Designing a minibinder against dCTP deaminase

The target is dCTP deaminase, an enzyme of nucleotide metabolism, here from the bacterial candidate phyla. Its site for the binder spans several strands, a short helical stretch and the surrounding loops, and mixes hydrophobic side chains with polar and charged ones.

The target sequence is: MILSDKDIKTKFESGEIKISPMPDLNVALGPMSIDLRLGHQFMVFKRTEQPYIDVQQPDTFQNLTSLINKQNHEPFTIHPGEFMLATTLESVEIPNNLAGRLEGRSSLGRLGIVIHSTAGKFDPGWKGNLVLEISNIGLVPVRVYPEMRVCQLLFEELSSETAQPYTKRESSKYKFQHDPVGSKITSDNNEG

The binder has 63 residues in three helices and starts as: SRKAELWRQLGQIVLDVADDVDDDEFDAELNRRLLDFVEEQGMDDDEEIEARLMIAFAKRQIH

Structure prediction before any mutation:
């Protein structure tokens, strides 16, 4: 079941859902969602002659990206055809009985601004800022500002609490339970 | 440099997670390992946001 505005408000008051900085619920709360705001850091891509991105090469990041910080009230202009990464202003903690789903706002969509999360969904026990993939597929530049509302978060109720709640665990423990099947990564080769 | 070393460490985390779990567990496991890394490094909020952007960039290259 998707949480209504009443359910979301109840979970906030109980501390089950934690969002920091806390949004103004009178503004941010929709019928079945809560709006999240744009952060201050933008990762944009440089034009490059490199034929591909190699995550194993340490200099790749520095050569391909720029990190731009914007102060409050400084606009960031998203030109047609641009793609960038940003985060929500808010860090979100999702309790063990809920999953999260992020959706863009229709008002920005009508301007040609498409926003997706980098994660398909946010599992129970998620903690942290949400990373946004932002594209301008329209015909005109669009200005956005840090701390403007840019997306909405919906919460889905699990039928029971997860047996694998968010906890700090040693990564080697999980790694040893899943022996590598050698072909999985190799199937992610250059098919573009 | 400090950023080059950070990129190497985060890129390795992405590759390790891709080897260790299936696609439907990938984002959750990546977040768990990122949170551990942030704590081990003593990162502040701005550093954590930068790391999240770096890891999201690296993730796009293998998915």
């Amino acid at each position: 079941m998707i949480l209504s505005d009443k359910d979301i408000k109840t979970k906030f008051e109980s501390g089950e859902i934690k969002i920091s900085p806390m949004p103004d619920l009178n503004v941010a709360l929709g019928p079945m969602s809560i709006d999240l705001r744009l952060g201050h850091q933008f990762m944009v891509f440089k034009r490059t002659e490199q034929p591909y991105i190699d995550v194993q090469q340490p200099d790749t990041f520095q050569n391909l990206t720029s990190l731009i910080n914007k102060q409050n009230h400084e606009p960031f202009t998203i030109h047609p055809g641009e793609f960038m990464l940003a985060t929500t202003l808010e860090s979100v903690e999702i309790p063990n009985n809920l999953a999260g789903r992020l959706e863009g706002r229709s008002s920005l969509g009508r301007l040609g601004i498409v926003i997706h999360s980098t994660a398909g969904k946010f599992d129970p026990g998620w903690k942290g800022n949400l990373v946004l993939e932002i594209s301008n597929i329209g015909l005109v530049p669009v200005r956005v500002y840090p701390e403007m509302r840019v997306c909405q978060l919906l919460f889905e109720e699990l039928s029971s609490e997860t047996a694998q709640p968010y906890t700090k665990r040693e990564s080697s423990k999980y790694k040893f339970q899943h022996d590598p099947v050698g072909s999985k990564i190799t199937s992610d080769n250059n098919e573009g | 440099s400090r950023k080059a070393e950070l990129w190497r460490q985060l890129g390795q985390i992405v590759l390790d997670v891709a080897d260790d779990v299936d696609d439907d567990e990938f984002d959750a496991e990546l977040n768990r390992r990122l949170l551990d890394f942030v704590e081990e490094q003593g990162m502040d909020d701005d550093e954590e946001i930068e790391a999240r952007l770096m890891i999201a960039f690296a993730k796009r290259q293998i998915h």

All structures and binding outcomes here come from computation, and none has been measured. Each variant makes one edit to the binder, starting from the best design so far.

What happens if we change leucine 35 to asparagine in the second helix, where the leucine rests against the target's Lys127? Predicted binding is stronger, and the edit is carried forward. Asn35 hydrogen bonds to the backbone of Lys127, and the binder shifts. Its Arg52 gives up a hydrogen bond to that same backbone, its Phe57 leaves target Leu64, and its Arg8 meets target Pro58. A short amide probably suits this loop's backbone better than a hydrocarbon does, though the shift may also contribute.

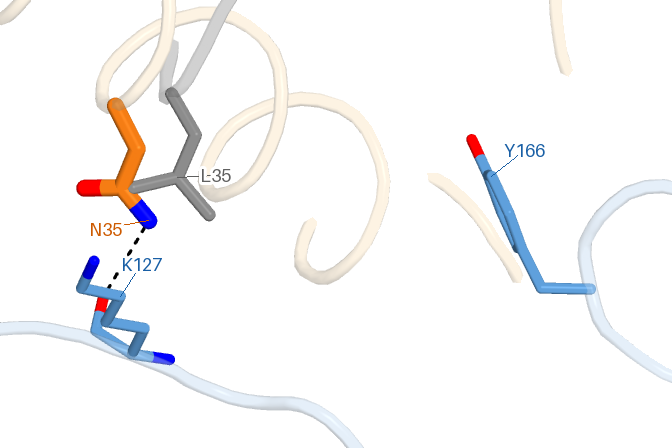
Leucine 35 to asparagine, with the old side chain in gray, the new one in orange, and target Lys127 and Tyr166 in blue. Here and below, any dashes link polar atoms that lie close in one sampled model; a bond that most other predictions lack is treated as absent in the text.

In the third helix, binder Ala56 touches target Val131. What comes of changing alanine 56 to arginine? Computed binding stays about level, so alanine remains. The arginine lies against target Leu85 and Val131, hydrogen bonds to Thr118 and forms a salt bridge with Glu133. The binder also moves and trades contacts elsewhere, which may offset these additions.

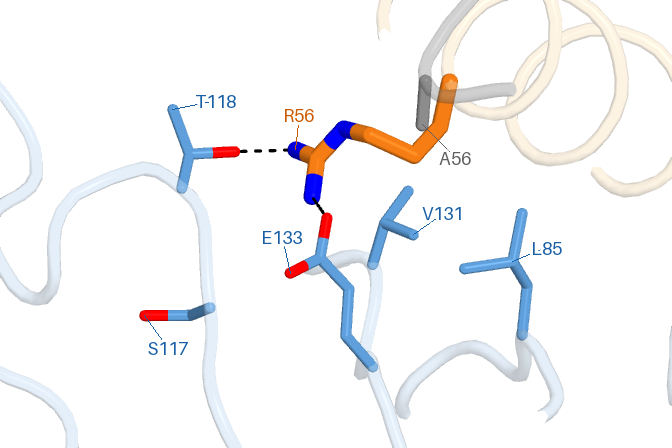
Alanine 56 to arginine, with target Leu85, Thr118, Val131 and Glu133.

What about tryptophan 7 to phenylalanine in the first helix, where the tryptophan leans on target Pro58 and Phe61? The variant scores about the same and is not kept. Phe7 still meets target Phe61 and reaches Ile53 and Val55 in place of Pro58, suggesting that either aromatic ring can serve this hydrophobic patch.

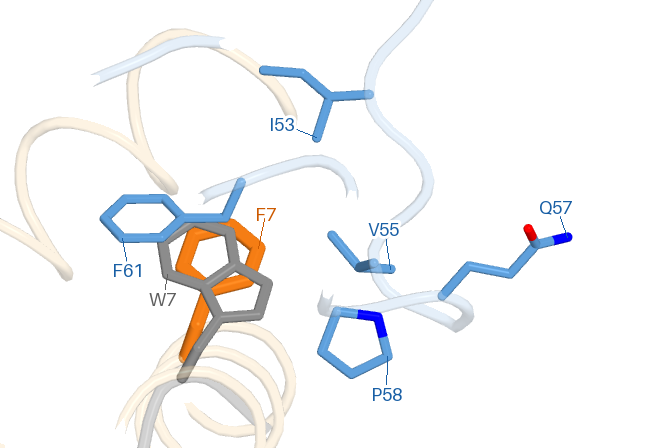
Tryptophan 7 to phenylalanine, with target Ile53, Val55, Pro58 and Phe61.

Binder Ala28, in the second helix, sits against target Asp123 and Tyr166. How does alanine 28 to serine fare? Predicted binding hardly moves, and alanine stays. The serine hydrogen bonds to Asp123 but no longer touches Tyr166. The new bond may do little more than replace one with water.

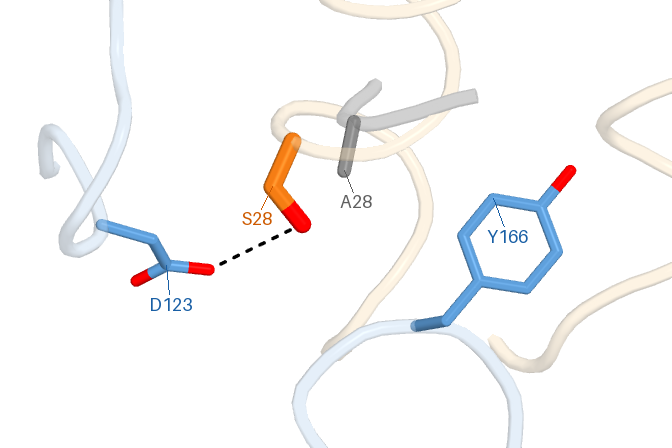
Alanine 28 to serine, beside target Asp123 and Tyr166.

From the third helix, binder Leu53 nestles among the target's strand residues Gln41, Met43, Leu85, Ala86 and Thr87. What does leucine 53 to phenylalanine do? Computed binding goes down sharply, and the edit is dropped. The ring keeps those neighbors and adds target Phe42, Leu67 and Val131, while binder Glu50 loses touch with Leu67. The larger side chain probably crowds the space, so touching more residues need not mean fitting better.

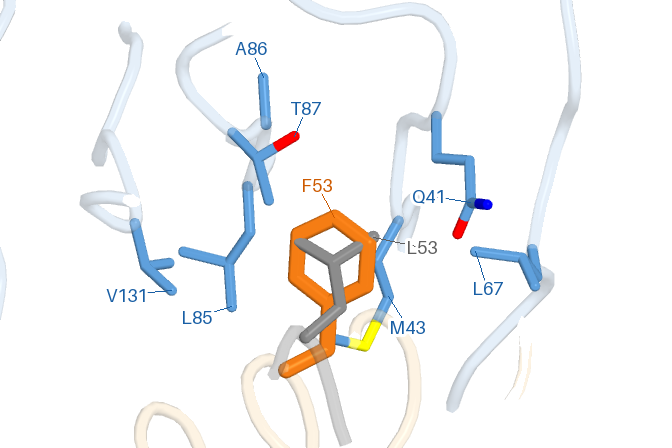
Leucine 53 to phenylalanine, among target Gln41, Met43, Leu67, Leu85, Thr87 and Val131.

And leucine 53 to glutamate, among those same strand residues? This variant scores far below the best design so far, so leucine stays. The prediction cannot place the binder reliably, leaving no new contacts to read. A likely cause is the cost of burying a charge beside target Met43 and Leu85.

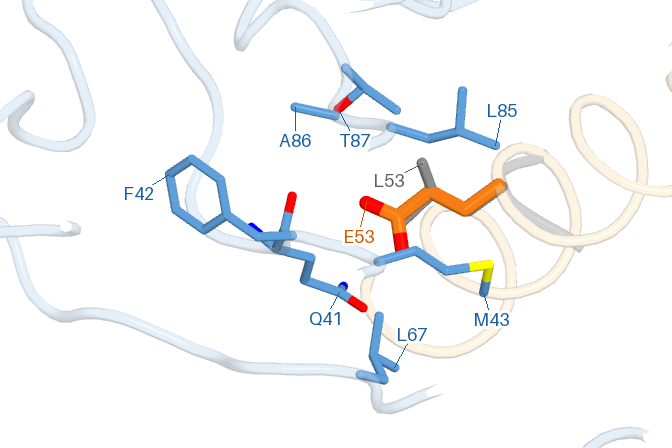
Leucine 53 to glutamate, with the variant overlaid on the earlier design's pose near target Gln41, Met43, Leu85 and Thr87.

Binder Glu25, in the second helix, touches target Tyr166 and forms a salt bridge with Arg169. What follows from glutamate 25 to glycine? Predicted binding is essentially unchanged, and the edit is not adopted. Glycine makes no lasting contact, but the binder shifts, bringing its Val21 to target Thr167 and its Ala58 to target Phe61. The salt bridge may be worth little, or these contacts may make up for it.

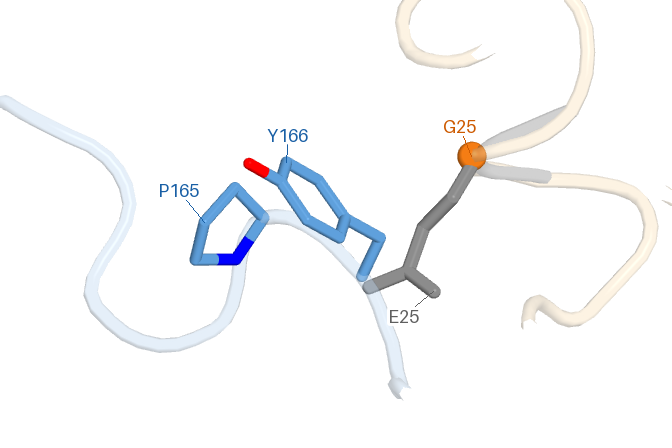
Glutamate 25 to glycine, with the old binder overlaid on the new pose beside target Pro165 and Tyr166.

In the same helix, binder Asn31 lies against target Trp126 and hydrogen bonds to the backbone of Lys127. How does the design take asparagine 31 to glutamate? It underperforms by a wide margin in silico, and asparagine is retained. No trustworthy arrangement of the complex emerges. Glutamate is longer, charged and unable to donate a hydrogen bond from its side chain, so it plausibly cannot meet this loop as the amide does.

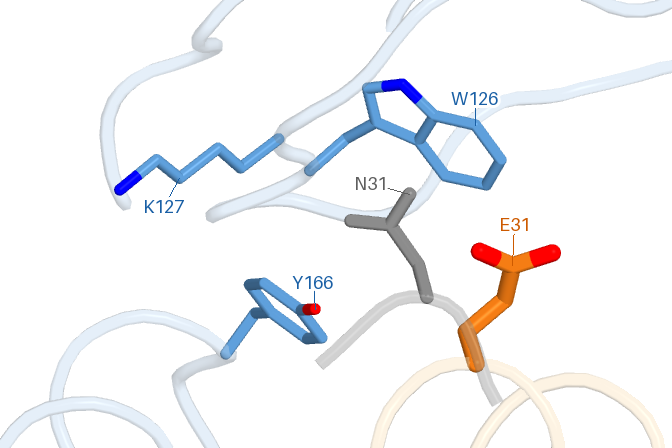
Asparagine 31 to glutamate, with target Trp126, Lys127 and Tyr166.

What should we expect from lysine 3 to arginine in the first helix, where the lysine contacts target Gln62? Computed binding goes up, and Arg3 joins Asn35 in the best design so far. The arginine itself only grazes Gln62. As the binder resettles, its Trp7 and Arg8 move from target Pro58 to Asp59, and its Phe57 trades target Ile53 for Leu64. The gain may come from this repositioning, since the arginine's own contacts do not explain it.

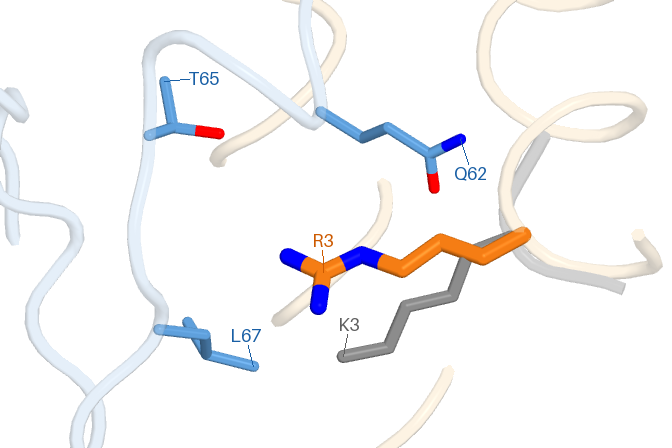
Lysine 3 to arginine, near target Gln62, Thr65 and Leu67.

Binder Trp7 now touches target Met43, Asp59, Phe61 and Gln62. Where does tryptophan 7 to lysine lead? Predicted binding is weaker, so tryptophan stays. The lysine reaches only Gln62, while binder Arg8 loses target Asp59 and binder Phe57 loses target Met43. Given that phenylalanine is tolerated in the earlier variant, this position seems to need a ring's broad hydrophobic face.

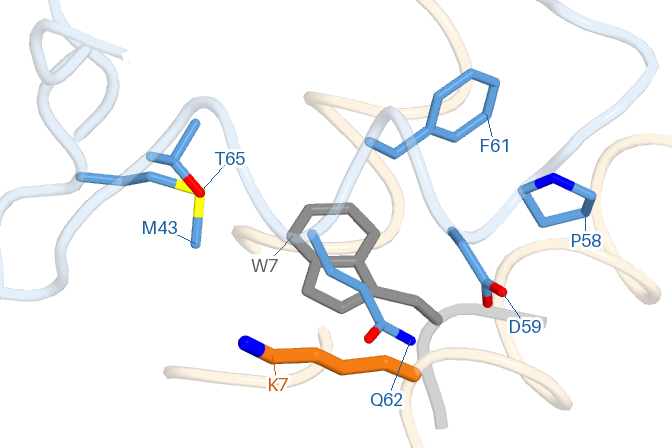
Tryptophan 7 to lysine, with target Met43, Asp59, Phe61 and Gln62.

With binder Arg3 just brushing target Gln62, what is the effect of arginine 3 to tyrosine? The two designs score about alike, and arginine is kept. The tyrosine settles against Gln62, which suggests that a positive charge is not required here.

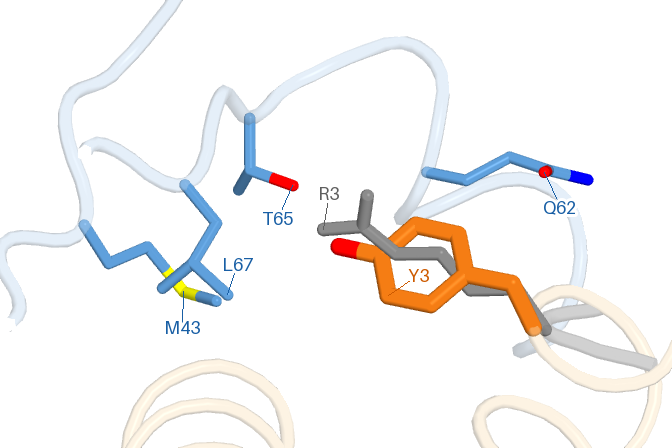
Arginine 3 to tyrosine, near target Met43, Gln62, Thr65 and Leu67.

Near the end of the third helix, binder Gln61 rests on target Ile53 and Phe61. What if we change glutamine 61 to leucine? Computed binding holds steady, and glutamine remains. Leucine touches the same residues, so the glutamine may already supply what this hydrophobic surface can use.

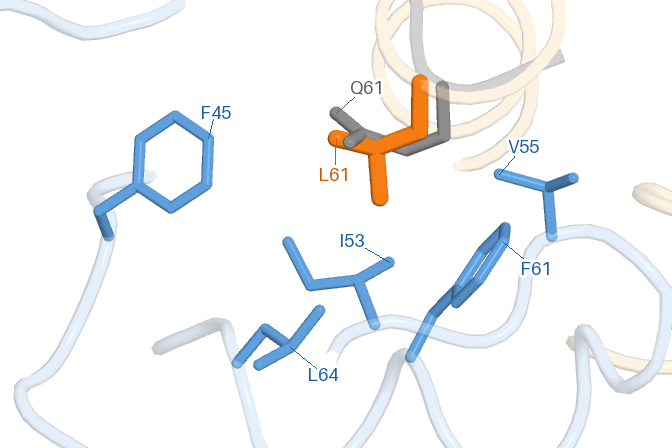
Glutamine 61 to leucine, with target Phe45, Ile53, Val55 and Phe61.

Binder Arg52, also in the third helix, lies along target Gly128 and Asn129. How does arginine 52 to aspartate turn out? The variant is predicted to bind far more weakly and is discarded. Its position on the target is too uncertain to give contacts. Aspartate both shortens the side chain and reverses its charge, and either change could be responsible.

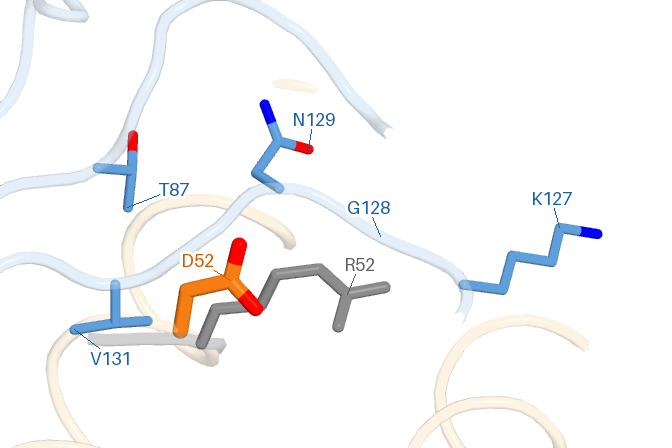
Arginine 52 to aspartate, with the variant overlaid on the earlier design's pose near target Lys127, Gly128 and Asn129.

Further along that helix, binder Phe57 is surrounded by target Met43, Phe45, Phe61, Leu64 and Thr65. What does phenylalanine 57 to leucine bring? Computed binding falls steeply, so phenylalanine stays. Leucine only skims target Met43, Phe61, Thr65 and Leu85. The binder shifts, and although its Arg60 now presses on target Glu133, its Trp7 and Arg8 lose target Asp59 and its Asp46 loses a backbone hydrogen bond to target Gln41. Leucine is probably too small, and not flat enough, to fill this aromatic pocket.

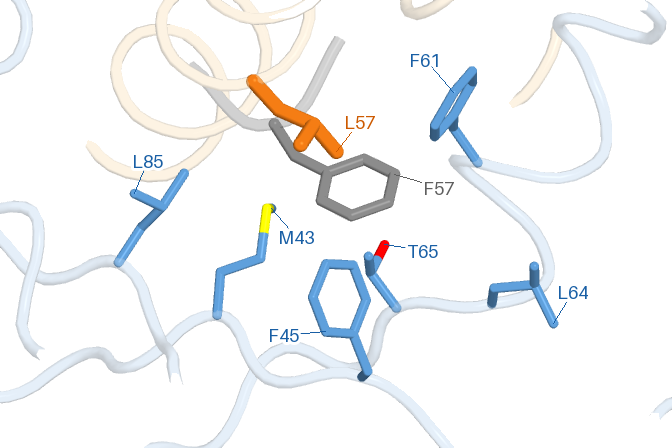
Phenylalanine 57 to leucine, among target Met43, Phe45, Phe61, Leu64, Thr65 and Leu85.

In the current pose, binder Glu25 makes only glancing contact with target Thr167 and Lys168. What of glutamate 25 to alanine? It performs about equally in silico and is not carried forward. Alanine finds no stable partner on the target. Together with the glycine variant, this suggests that the side chain here contributes little.

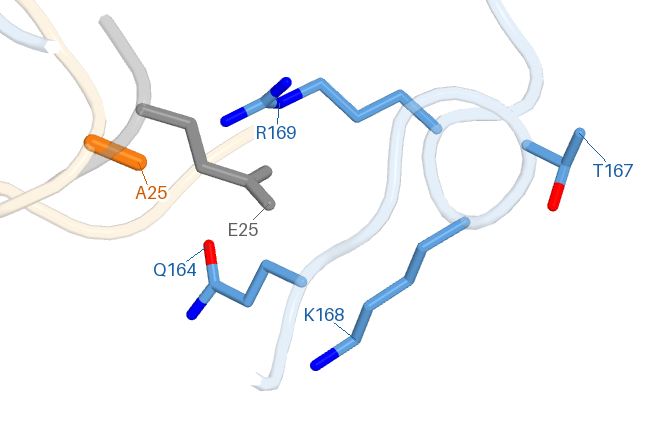
Glutamate 25 to alanine, near target Thr167, Lys168 and Arg169.

Back in the first helix, where binder Arg3 lightly touches target Gln62, how does arginine 3 to asparagine compare? Predicted binding is much the same, and arginine stays. The asparagine hydrogen bonds to Gln62. Arginine, tyrosine and asparagine thus all serve, and their contacts leave it unclear why lysine does less well.

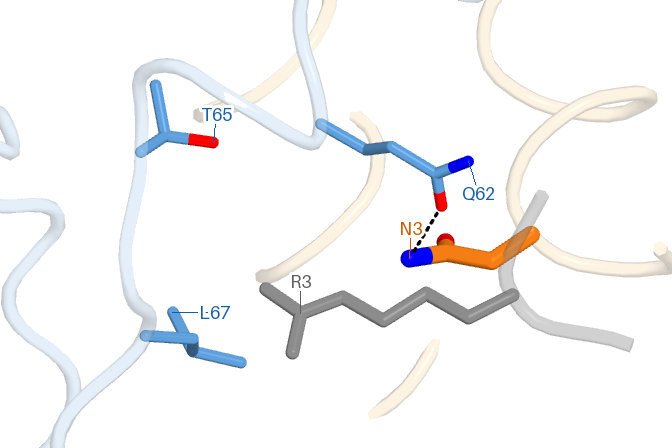
Arginine 3 to asparagine, near target Gln62, Thr65 and Leu67.

Binder Met54, in the third helix, is just within reach of target Met43. What results from methionine 54 to phenylalanine? The variant scores below the best design so far and is set aside. The new ring meets target Phe61, and binder Arg8 and Leu15 gain contacts nearby, but binder Trp7 loses target Met43, Asp59 and Phe61. The ring may compete with Trp7 for the same patch.

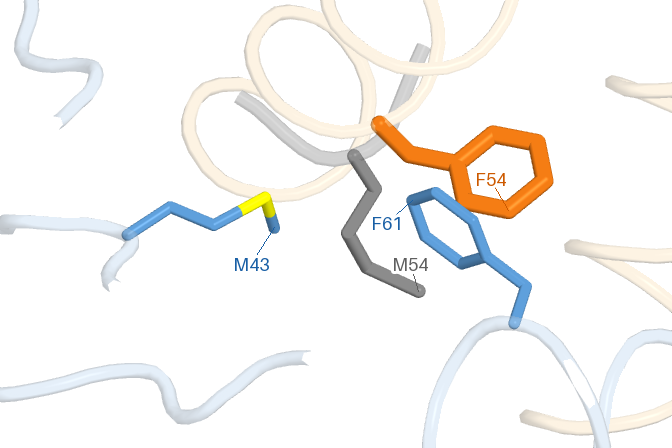
Methionine 54 to phenylalanine, with target Met43 and Phe61.

The best design overall carries leucine 35 to asparagine and lysine 3 to arginine. It is predicted to bind far more tightly than the starting design, and its interface is modelled with confidence.

Its sequence is: SRRAELWRQLGQIVLDVADDVDDDEFDAELNRRLNDFVEEQGMDDDEEIEARLMIAFAKRQIH

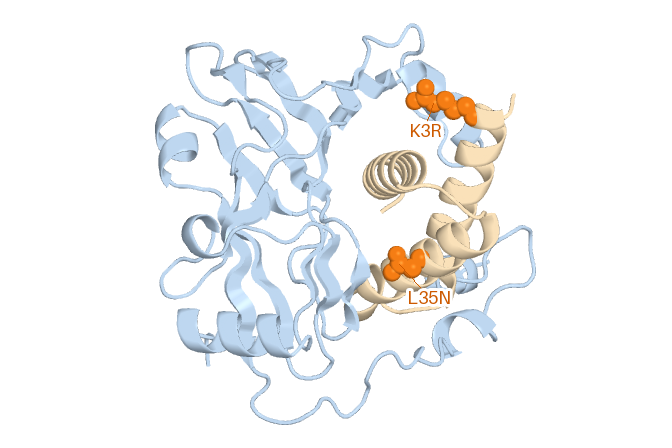
The whole final complex, with the target in pale blue, the binder in pale orange, and the binder's edited Arg3 and Asn35 side chains as orange spheres.

What, then, does this target want from a binder? The predictions favor a closely fitted hydrophobic center: leucine at binder position 53 against the target's strands, phenylalanine at 57 in the pocket lined by target Met43, Phe45 and Phe61, and an aromatic ring at binder position 7 alongside. They also favor short neutral amides at binder positions 31 and 35, both bonding to the backbone of target Lys127, with binder Arg52 lying along target Gly128 and Asn129. Salt bridges from binder Arg8 to target Asp59 and from binder Arg60 to target Glu133 appear in the model, though no variant tests them directly.

At binder position 3, arginine is favored over lysine, with tyrosine and asparagine about as good, while positions 25, 28, 56 and 61 accept the edits tried without gain. The predictions argue against acidic residues at binder positions 31, 52 and 53, phenylalanine at 53 or 54, leucine at 57 and lysine at 7.